The target is the ATP synthase epsilon chain from Bifidobacteriaceae.

Target sequence: MASEKPTMKVNIVAADRPIWSGTAYSVIIPASNGQMGILPEHEPVLTVIEHGSVRVKSTSGHQHVFTVTDGFAAFDSNSLTVAVERCTDDEEPQDAADSGASAGSGASADAE

Starting nanobody binder (both chains numbered sequentially): EVQLVESGGGLVQAGGSLRLSCVASGISIRNDIMAWYRQPPGNERDWVATIHGKQTVEADSVKGRFTVSRDNAKNTLYLQMNSLEPEDTATYYCWDVTPLIWGQGTLVTVSS

Backbone model:
């Protein structure tokens, strides 16, 4: 039995500026019909993002919460992109997981 | 090497129609998540519409008026804009979401 916990890549951008990128165990997005959970290896998805919260359980042991406005979320090839017009960063620390932190540079326009 | 090049912008009367093209070179857009954005003069870049496979989503401000489509044989993304309003005046950009590659933009001016 495999005991490795699956992960996915996540990229959150606002107005073409990167907000956060890293790997995650799960993401919850505020889709038009309510909250939608995205897990690694999820089927491809394209949906509208409504005003609400994007919650990321990162592999670094942090849970990130972003308050977002309108946009879209797209998942394919084990990679989630959340592209919104406006975003504020609310980070909620959790107990540390093992090493392998992947927190990005923050809301820098210089992110790669 | 890898480029997205928009075209088809110009001056059009309110109520008119225009079709924008975004030709990709150096990559295939066949299964990519592709989007159109626009930047009105003096404002931030706003999301317009996104396509993945046969699925599309549009911003509320353009729903019912703009249609995004793709011709994989021509490696080209399209934006059909109908019932244009002066508020649609902007530079329109295409974006290949997966590799985060943007085109140079094409200016659309809608006169009353």
């Amino acid at each position: 039995m495999a005991s490795e916990k699956p992960t996915m890549k996540v990229n959150i951008v606002a107005a073409d500026r990167p907000i956060w990128s890293g790997t995650a165990y799960s993401v919850i997005i505020p889709a038009s019909n309510g909250q939608m959970g995205i897990l690694p290896e999820h089927e491809p998805v394209l949906t509208v993002i409504e005003h609400g919260s994007v919650r990321v359980k990162s592999t670094s042991g942090h849970q990130h919460v972003f308050t977002v406005t309108d946009g879209f979320a797209a998942f394919d090839s084990n990679s989630l992109t959340v592209a919104v017009e406006r975003c504020t960063d609310d980070e909620e620390p959790q107990d540390a997981a093992d090493s392998g932190a992947s927190a990005g540079s923050g809301a820098s326009a210089d992110a790669e | 090497e890898v480029q997205l090049v928009e075209s088809g912008g110009g001056l059009v009367q309110a109520g008119g129609s225009l079709r924008l093209s975004c030709v990709a070179s150096g990559i295939s857009i066949r299964n990519d998540i592709m989007a159109w954005y626009r930047q009105p003069p003096g404002n931030e870049r706003d999301w317009v519409a996104t396509i993945h496979g046969k699925q599309t989503v549009e911003a509320d401000s353009v729903k019912g008026r703009f249609t995004v489509s793709r011709d994989n044989a021509k490696n080209t993304l399209y934006l059909q804009m109908n019932s244009l309003e002066p508020e649609d005046t902007a530079t329109y950009y295409c974006w290949d979401v997966t590799p985060l590659i943007w085109g140079q933009g094409t200016l659309v001016t809608v006169s009353s």

All structures and effects on binding reported here come from computation, not experiment.

## Variant 1

With A35P+T56R, the binder is expected to bind about as tightly as the starting design, which remains the parent. In CDR1, P35 packs against target F72 as A35 does, suggesting that a compact nonpolar residue suits this aromatic neighbor. CDR2 position 56 only grazes target L46 as either threonine or arginine. Binder Y37 gains contact with target A15 and a hydrogen bond to the target V84 backbone, without a net benefit.

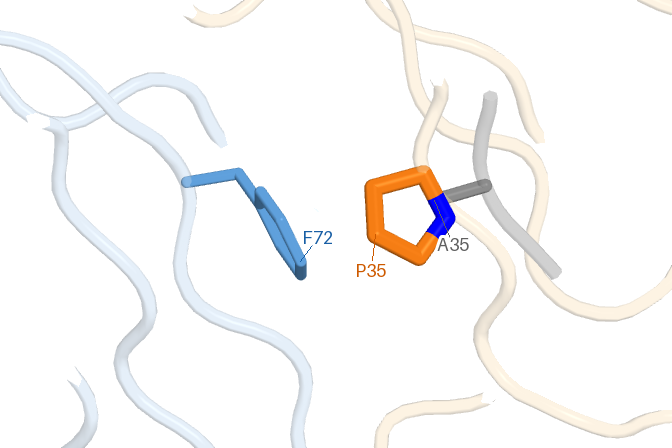
A35P beside target F72, with the old side chain gray, the new one orange and target residues blue. Each close-up shows one of several predicted models, with close polar atoms joined by dashes; the text counts only contacts that most of the models share.

## Variant 2

T50N+T56R may render the binder far less potent at binding the target than the parent, as no reliable complex is predicted. T50, in CDR2, packs against target F72 in the parent. Because T56R is tolerated in variant 1, T50N is the likelier cause: asparagine presumably fits the ring less well than threonine with its methyl group.

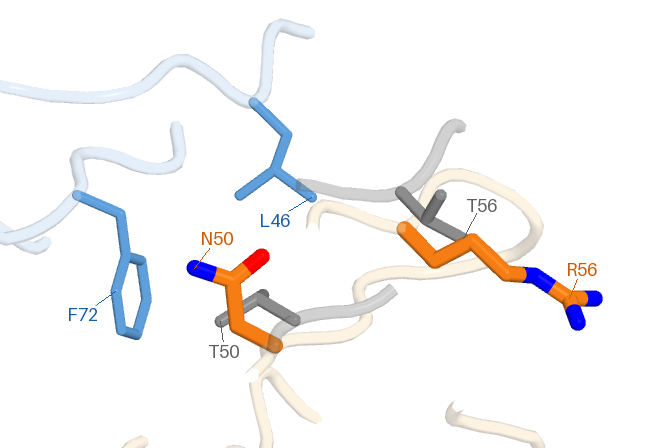
T50N+T56R with target L46 and F72.

## Variant 3

A35M+L100H likely disfavors complex formation strongly, and the model finds no convincing binding mode. Methionine needs much more room than binder A35 occupies against target F72, so crowding is plausible. L100, in CDR3, only brushes target N11, but a contribution from histidine cannot be excluded.

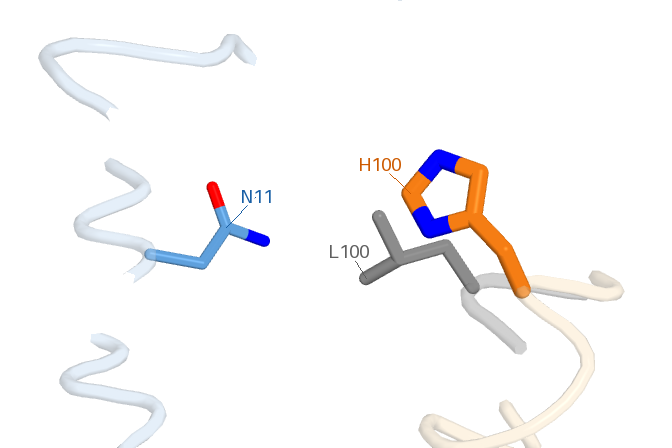
L100H near target N11, with the variant overlaid on the parent's pose.

## Variant 4

Predicted affinity after I33W+V97H is greatly reduced, with no dependable placement of the binder. In the parent, I33 of CDR1 lies against target F72 and A74, and V97 of CDR3 also touches F72. Tryptophan adds bulk and histidine adds polarity at this hydrophobic patch, and either could disrupt it.

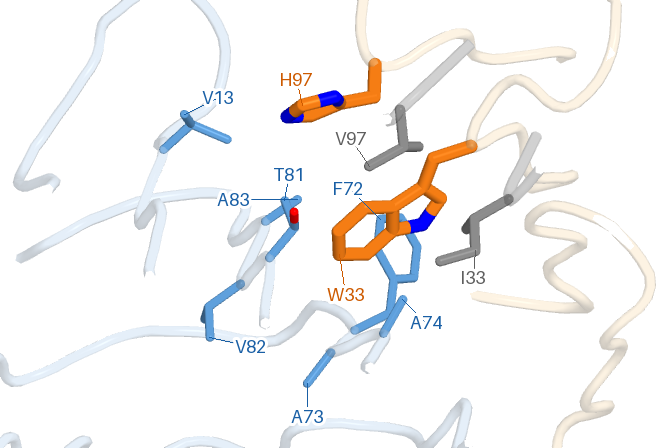
I33W+V97H among target residues including V13, F72, A74 and T81.

## Variant 5

With A35G+I51L+L100R, the binder is expected to bind far less tightly, and its position on the target becomes uncertain. Glycine removes the binder methyl group that meets target F72 and makes the backbone more flexible. Binder I51 and L100 make only marginal contact with target L46 and N11, respectively. Lost packing or an altered CDR2 shape could be responsible, but the three effects cannot be separated.

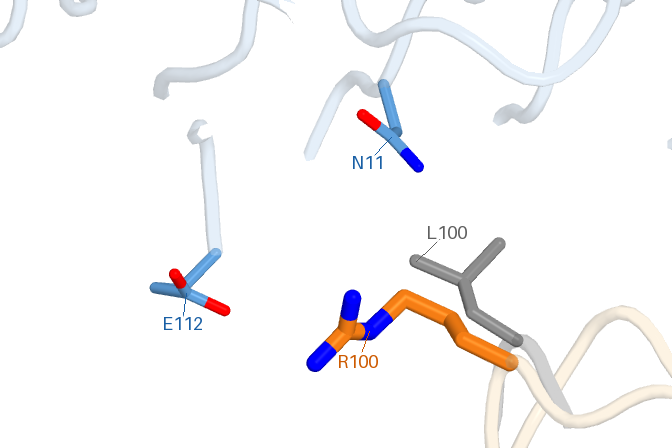
L100R with target N11 and E112, with the variant overlaid on the parent's pose.

## Variant 6

A35F+W95E is predicted to make the binder much less potent than the parent, leaving no credible complex. W95, in CDR3, covers target V13 and A83. Glutamate replaces that broad ring with a charge, which would be costly to bury against nonpolar residues. Phenylalanine at binder position 35 may also crowd target F72.

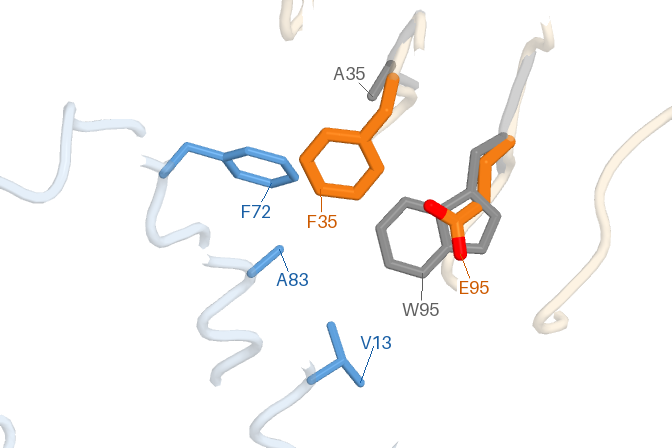
A35F+W95E with target V13, F72 and A83, overlaid on the parent's pose.

## Variant 7

Q55L+V97F likely leaves complex formation about unaffected, and the parent is retained. In CDR2, Q55 scarcely reaches target L46, whereas L55 packs against target P44, V45 and L46. Binder F97 trades the valine's contact with target F72 for N11, V13 and T81.

Binder I33 gains target T81, Y37 gains target A15, and W95 forms a hydrogen bond to the A15 backbone. However, binder A35, W95 and W102 lose their packing against target F72, A83 and D16, respectively. The gains and losses appear to cancel.

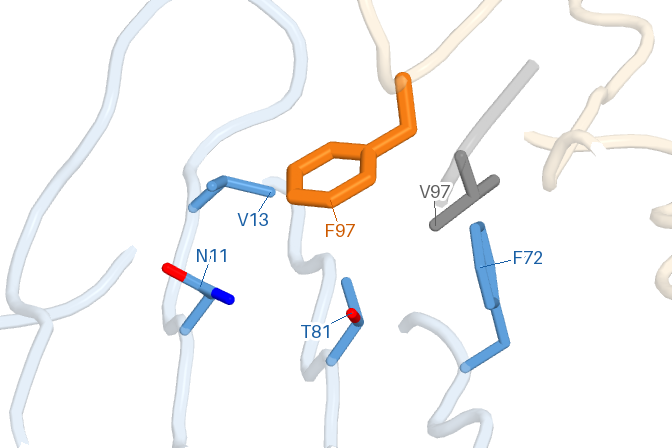
V97F with target N11, V13, F72 and T81.

## Variant 8

Modelled affinity after T50D+H52D falls sharply, and no binding mode is well supported. In the parent's CDR2, H52 packs against and hydrogen-bonds to target D76. Aspartate would instead face that residue with a like charge, while binder D50 would bring a second carboxylate beside target F72. Repulsion and charge burial are both plausible causes.

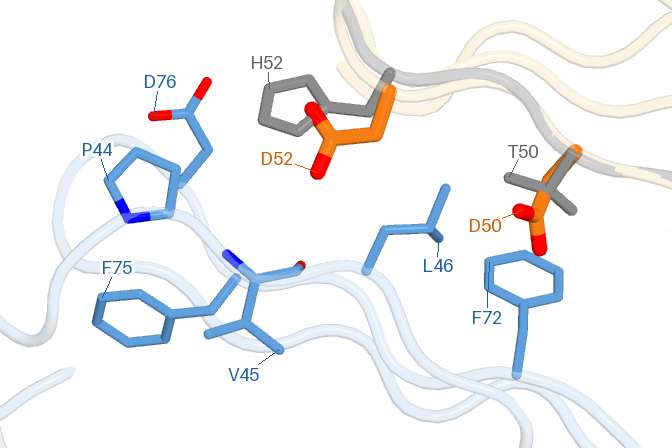
T50D+H52D with target residues including L46, F72 and D76, overlaid on the parent's pose.

## Variant 9

With N31E+I33R, the binder is expected to bind much more weakly and has no reliable modelled position. N31, in CDR1, makes no persistent target contact, so suspicion falls mainly on binder position 33. A long, charged arginine seems a poor substitute for isoleucine against target F72 and A74, even with acidic target D76 nearby.

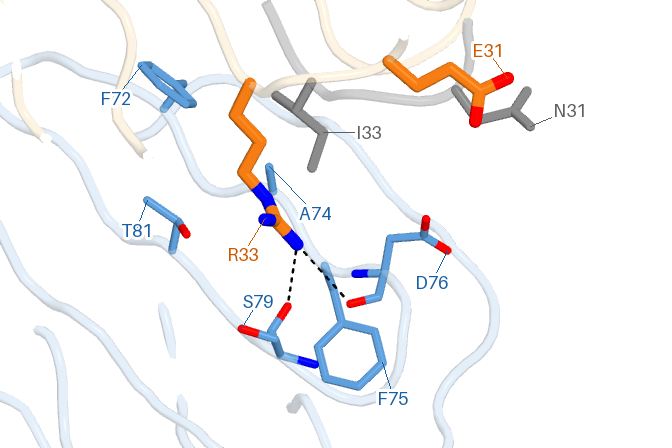
N31E+I33R with target residues including F72, A74, D76 and T81.

## Variant 10

T50I+Q55W+V97L may render the binder far less potent than the parent, with no convincing complex predicted. Binder T50 and V97 both touch target F72, and both are enlarged, while a bulky tryptophan replaces Q55 at the edge of target L46. Added hydrophobicity is evidently not enough. Position 97 accepts phenylalanine in variant 7, so size alone there is an unlikely explanation.

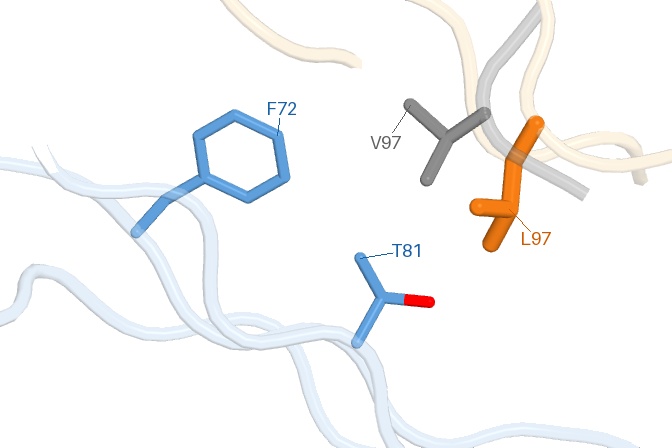
V97L with target F72 and T81, with the variant overlaid on the parent's pose.

## Variant 11

I33Y+V57I likely disfavors complex formation to a large degree, as the model cannot place the binder with confidence. V57, in CDR2, rests on target L46 and V48, where even one extra carbon might fit poorly. Tyrosine is also the third larger replacement for binder I33 to accompany a steep decline, suggesting limited room beside target F72 and A74.

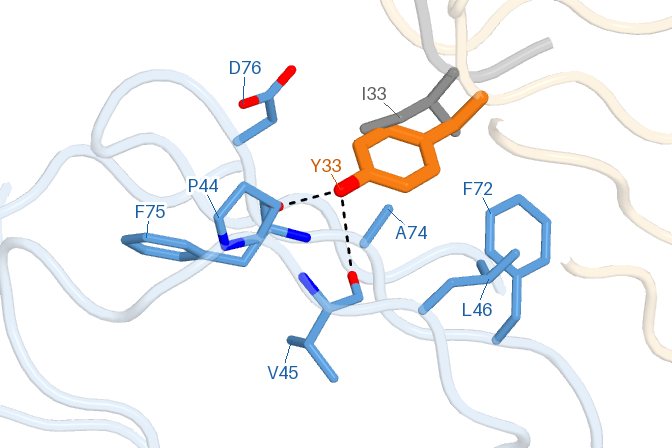
I33Y with target residues including L46, F72, A74 and D76.

## Variant 12

Computed affinity after T50R+T56A is much lower, and no dependable complex emerges. Binder T56 offers little contact with target L46 to lose, whereas arginine puts a large charged group where binder T50 meets target F72. Asparagine, aspartate, isoleucine and arginine at position 50 all occur in far weaker predicted binders. This suggests a specific fit for threonine, although none is tested alone.

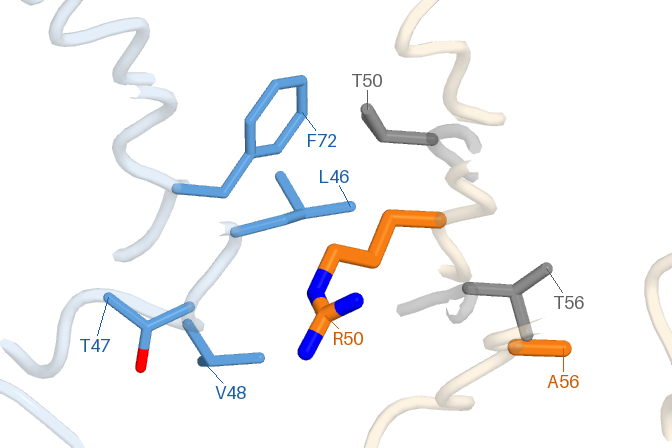
T50R+T56A with target L46, T47, V48 and F72.

## Variant 13

With R30K+N31D+Q55M, the binder is expected to bind more tightly, and this variant becomes the parent. Binder M55 packs against target P44, V45 and L46, a nonpolar stretch that glutamine only grazes at L46. CDR1 positions 30 and 31 make no lasting contact before or after mutation. Binder I33 gains target T81, L100 gains target V13, and W102 exchanges packing against target D16 for a hydrogen bond to the A15 backbone.

Methionine is the most visible candidate for the improvement, but it is not isolated, and leucine reaches the same residues in variant 7 without a net gain.

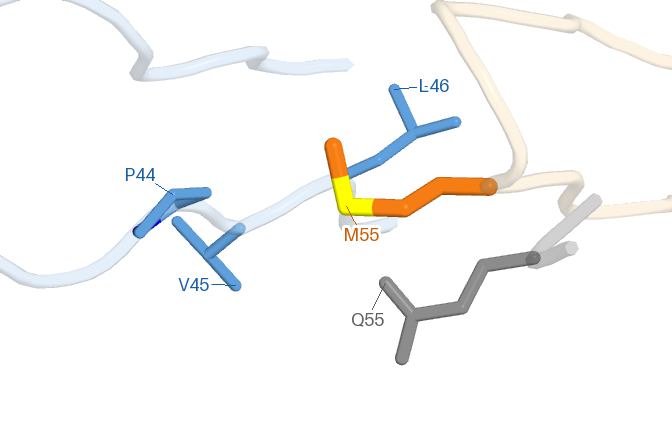
Q55M with target P44, V45 and L46.

## Variant 14

H52M+K54G is predicted to make the binder more potent than the parent, and both mutations are carried forward. Binder M52 gives up the histidine's hydrogen bond to target D76 but packs against target L46, A74, F75 and D76. This wider coverage by a flexible nonpolar chain may outweigh both that bond and the lost contacts of binder I33, T50 and L100 with target T81, L46 and V13, respectively. CDR2 position 54 has no steady target contact as lysine or glycine, though glycine could help the loop adjust.

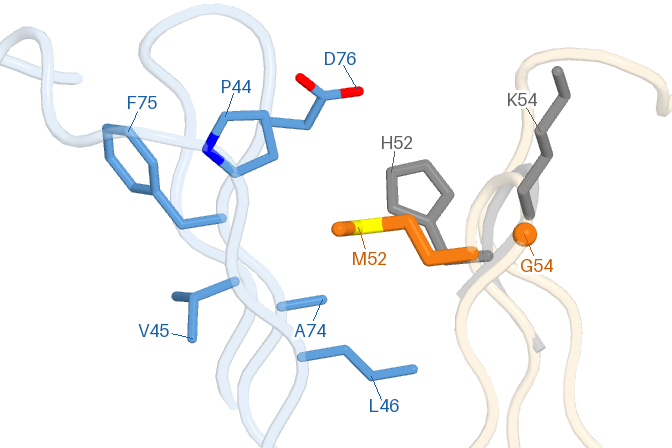
H52M+K54G with target P44, V45, L46, A74, F75 and D76.

## Variant 15

P99N+L100T likely favors complex formation, and the variant replaces the parent. Neither new CDR3 residue holds a target contact; P99 has none to lose, and L100 only brushes target V13. Elsewhere, binder T50 regains target L46 and M52 extends to target P44 and V45, while I33 loses target F72 and M55 loses target V45. The local contacts do not explain the gain, which may reflect a small shift in how the binder sits.

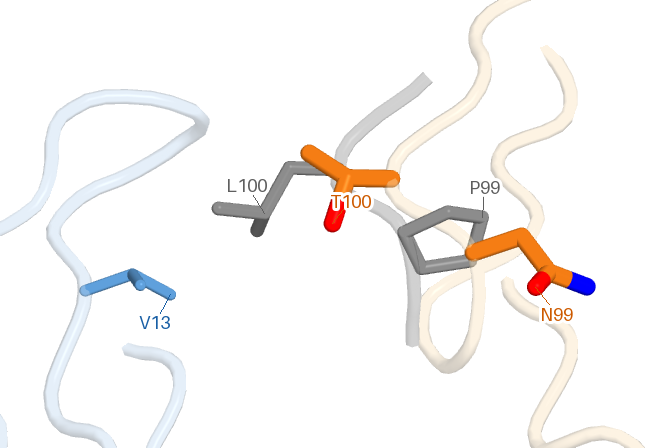
P99N+L100T with target V13.

## Variant 16

Predicted affinity after I33F+M52Y is greatly reduced, with no well-supported complex, so the parent stands. In that parent, binder I33 touches target A74, while M52 spans target P44 to L46 and A74 to D76. Two rigid rings converging on this surface may be unable to reproduce the aliphatic packing, although their separate effects are unknown.

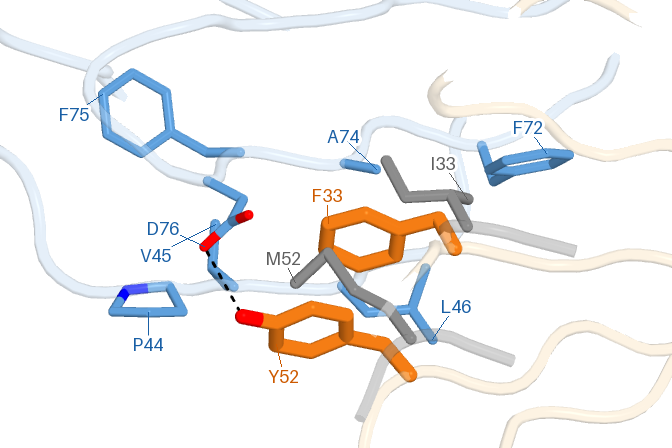
I33F+M52Y with target residues including L46, F72, A74 and D76.

## Final design and target preferences

The best design is variant 15, carrying R30K+N31D+H52M+K54G+Q55M+P99N+L100T. It is predicted to bind far better than the starting design, with moderate confidence in the modelled interface.

Final sequence: EVQLVESGGGLVQAGGSLRLSCVASGISIKDDIMAWYRQPPGNERDWVATIMGGMTVEADSVKGRFTVSRDNAKNTLYLQMNSLEPEDTATYYCWDVTNTIWGQGTLVTVSS

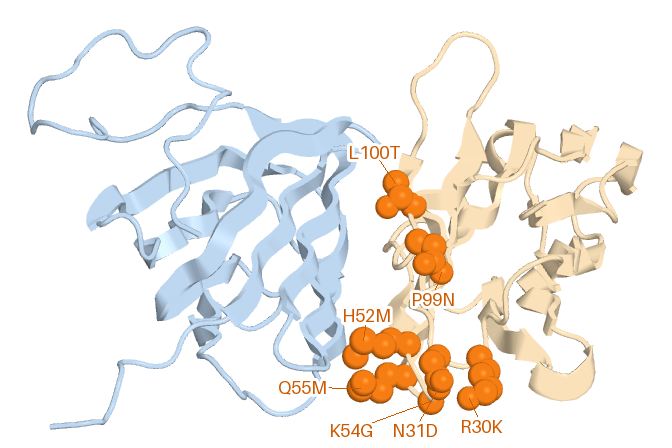
The final complex, with the target pale blue, the binder pale orange and side chains that differ from the start shown as orange spheres.

The predictions favor a binder that covers the target's largely nonpolar strand surface with closely fitted side chains. Target F72 is central, met by binder W47, T50 and V97, while binder I33 covers the adjacent target A74. Threonine at 50 and isoleucine at 33 are best retained, since every replacement accompanies a large predicted loss. Binder position 35 appears to suit alanine or proline, and position 97 accepts phenylalanine with rearranged contacts but no overall gain.

Across target P44 to V48 and A74 to D76, the predictions favor flexible nonpolar chains at binder positions 52 and 55, with methionine at both, alongside V57. The hydrogen bond to target D76 appears dispensable. Binder W95 supplies a broad ring over target V13 and A83. In the framework, W47 also contacts target V48 and G71 and makes a backbone hydrogen bond with E85, and W102 rests against target D16. Binder D46 remains close to the like-charged target E85, a possible liability that is untested.

The changes to avoid are aromatic or charged residues at binder position 33, bulky residues or glycine at 35, aspartate or tyrosine at 52, and charge at 50 or 95. Each appears only in combination with other mutations, so these preferences are inferences from the predicted outcomes.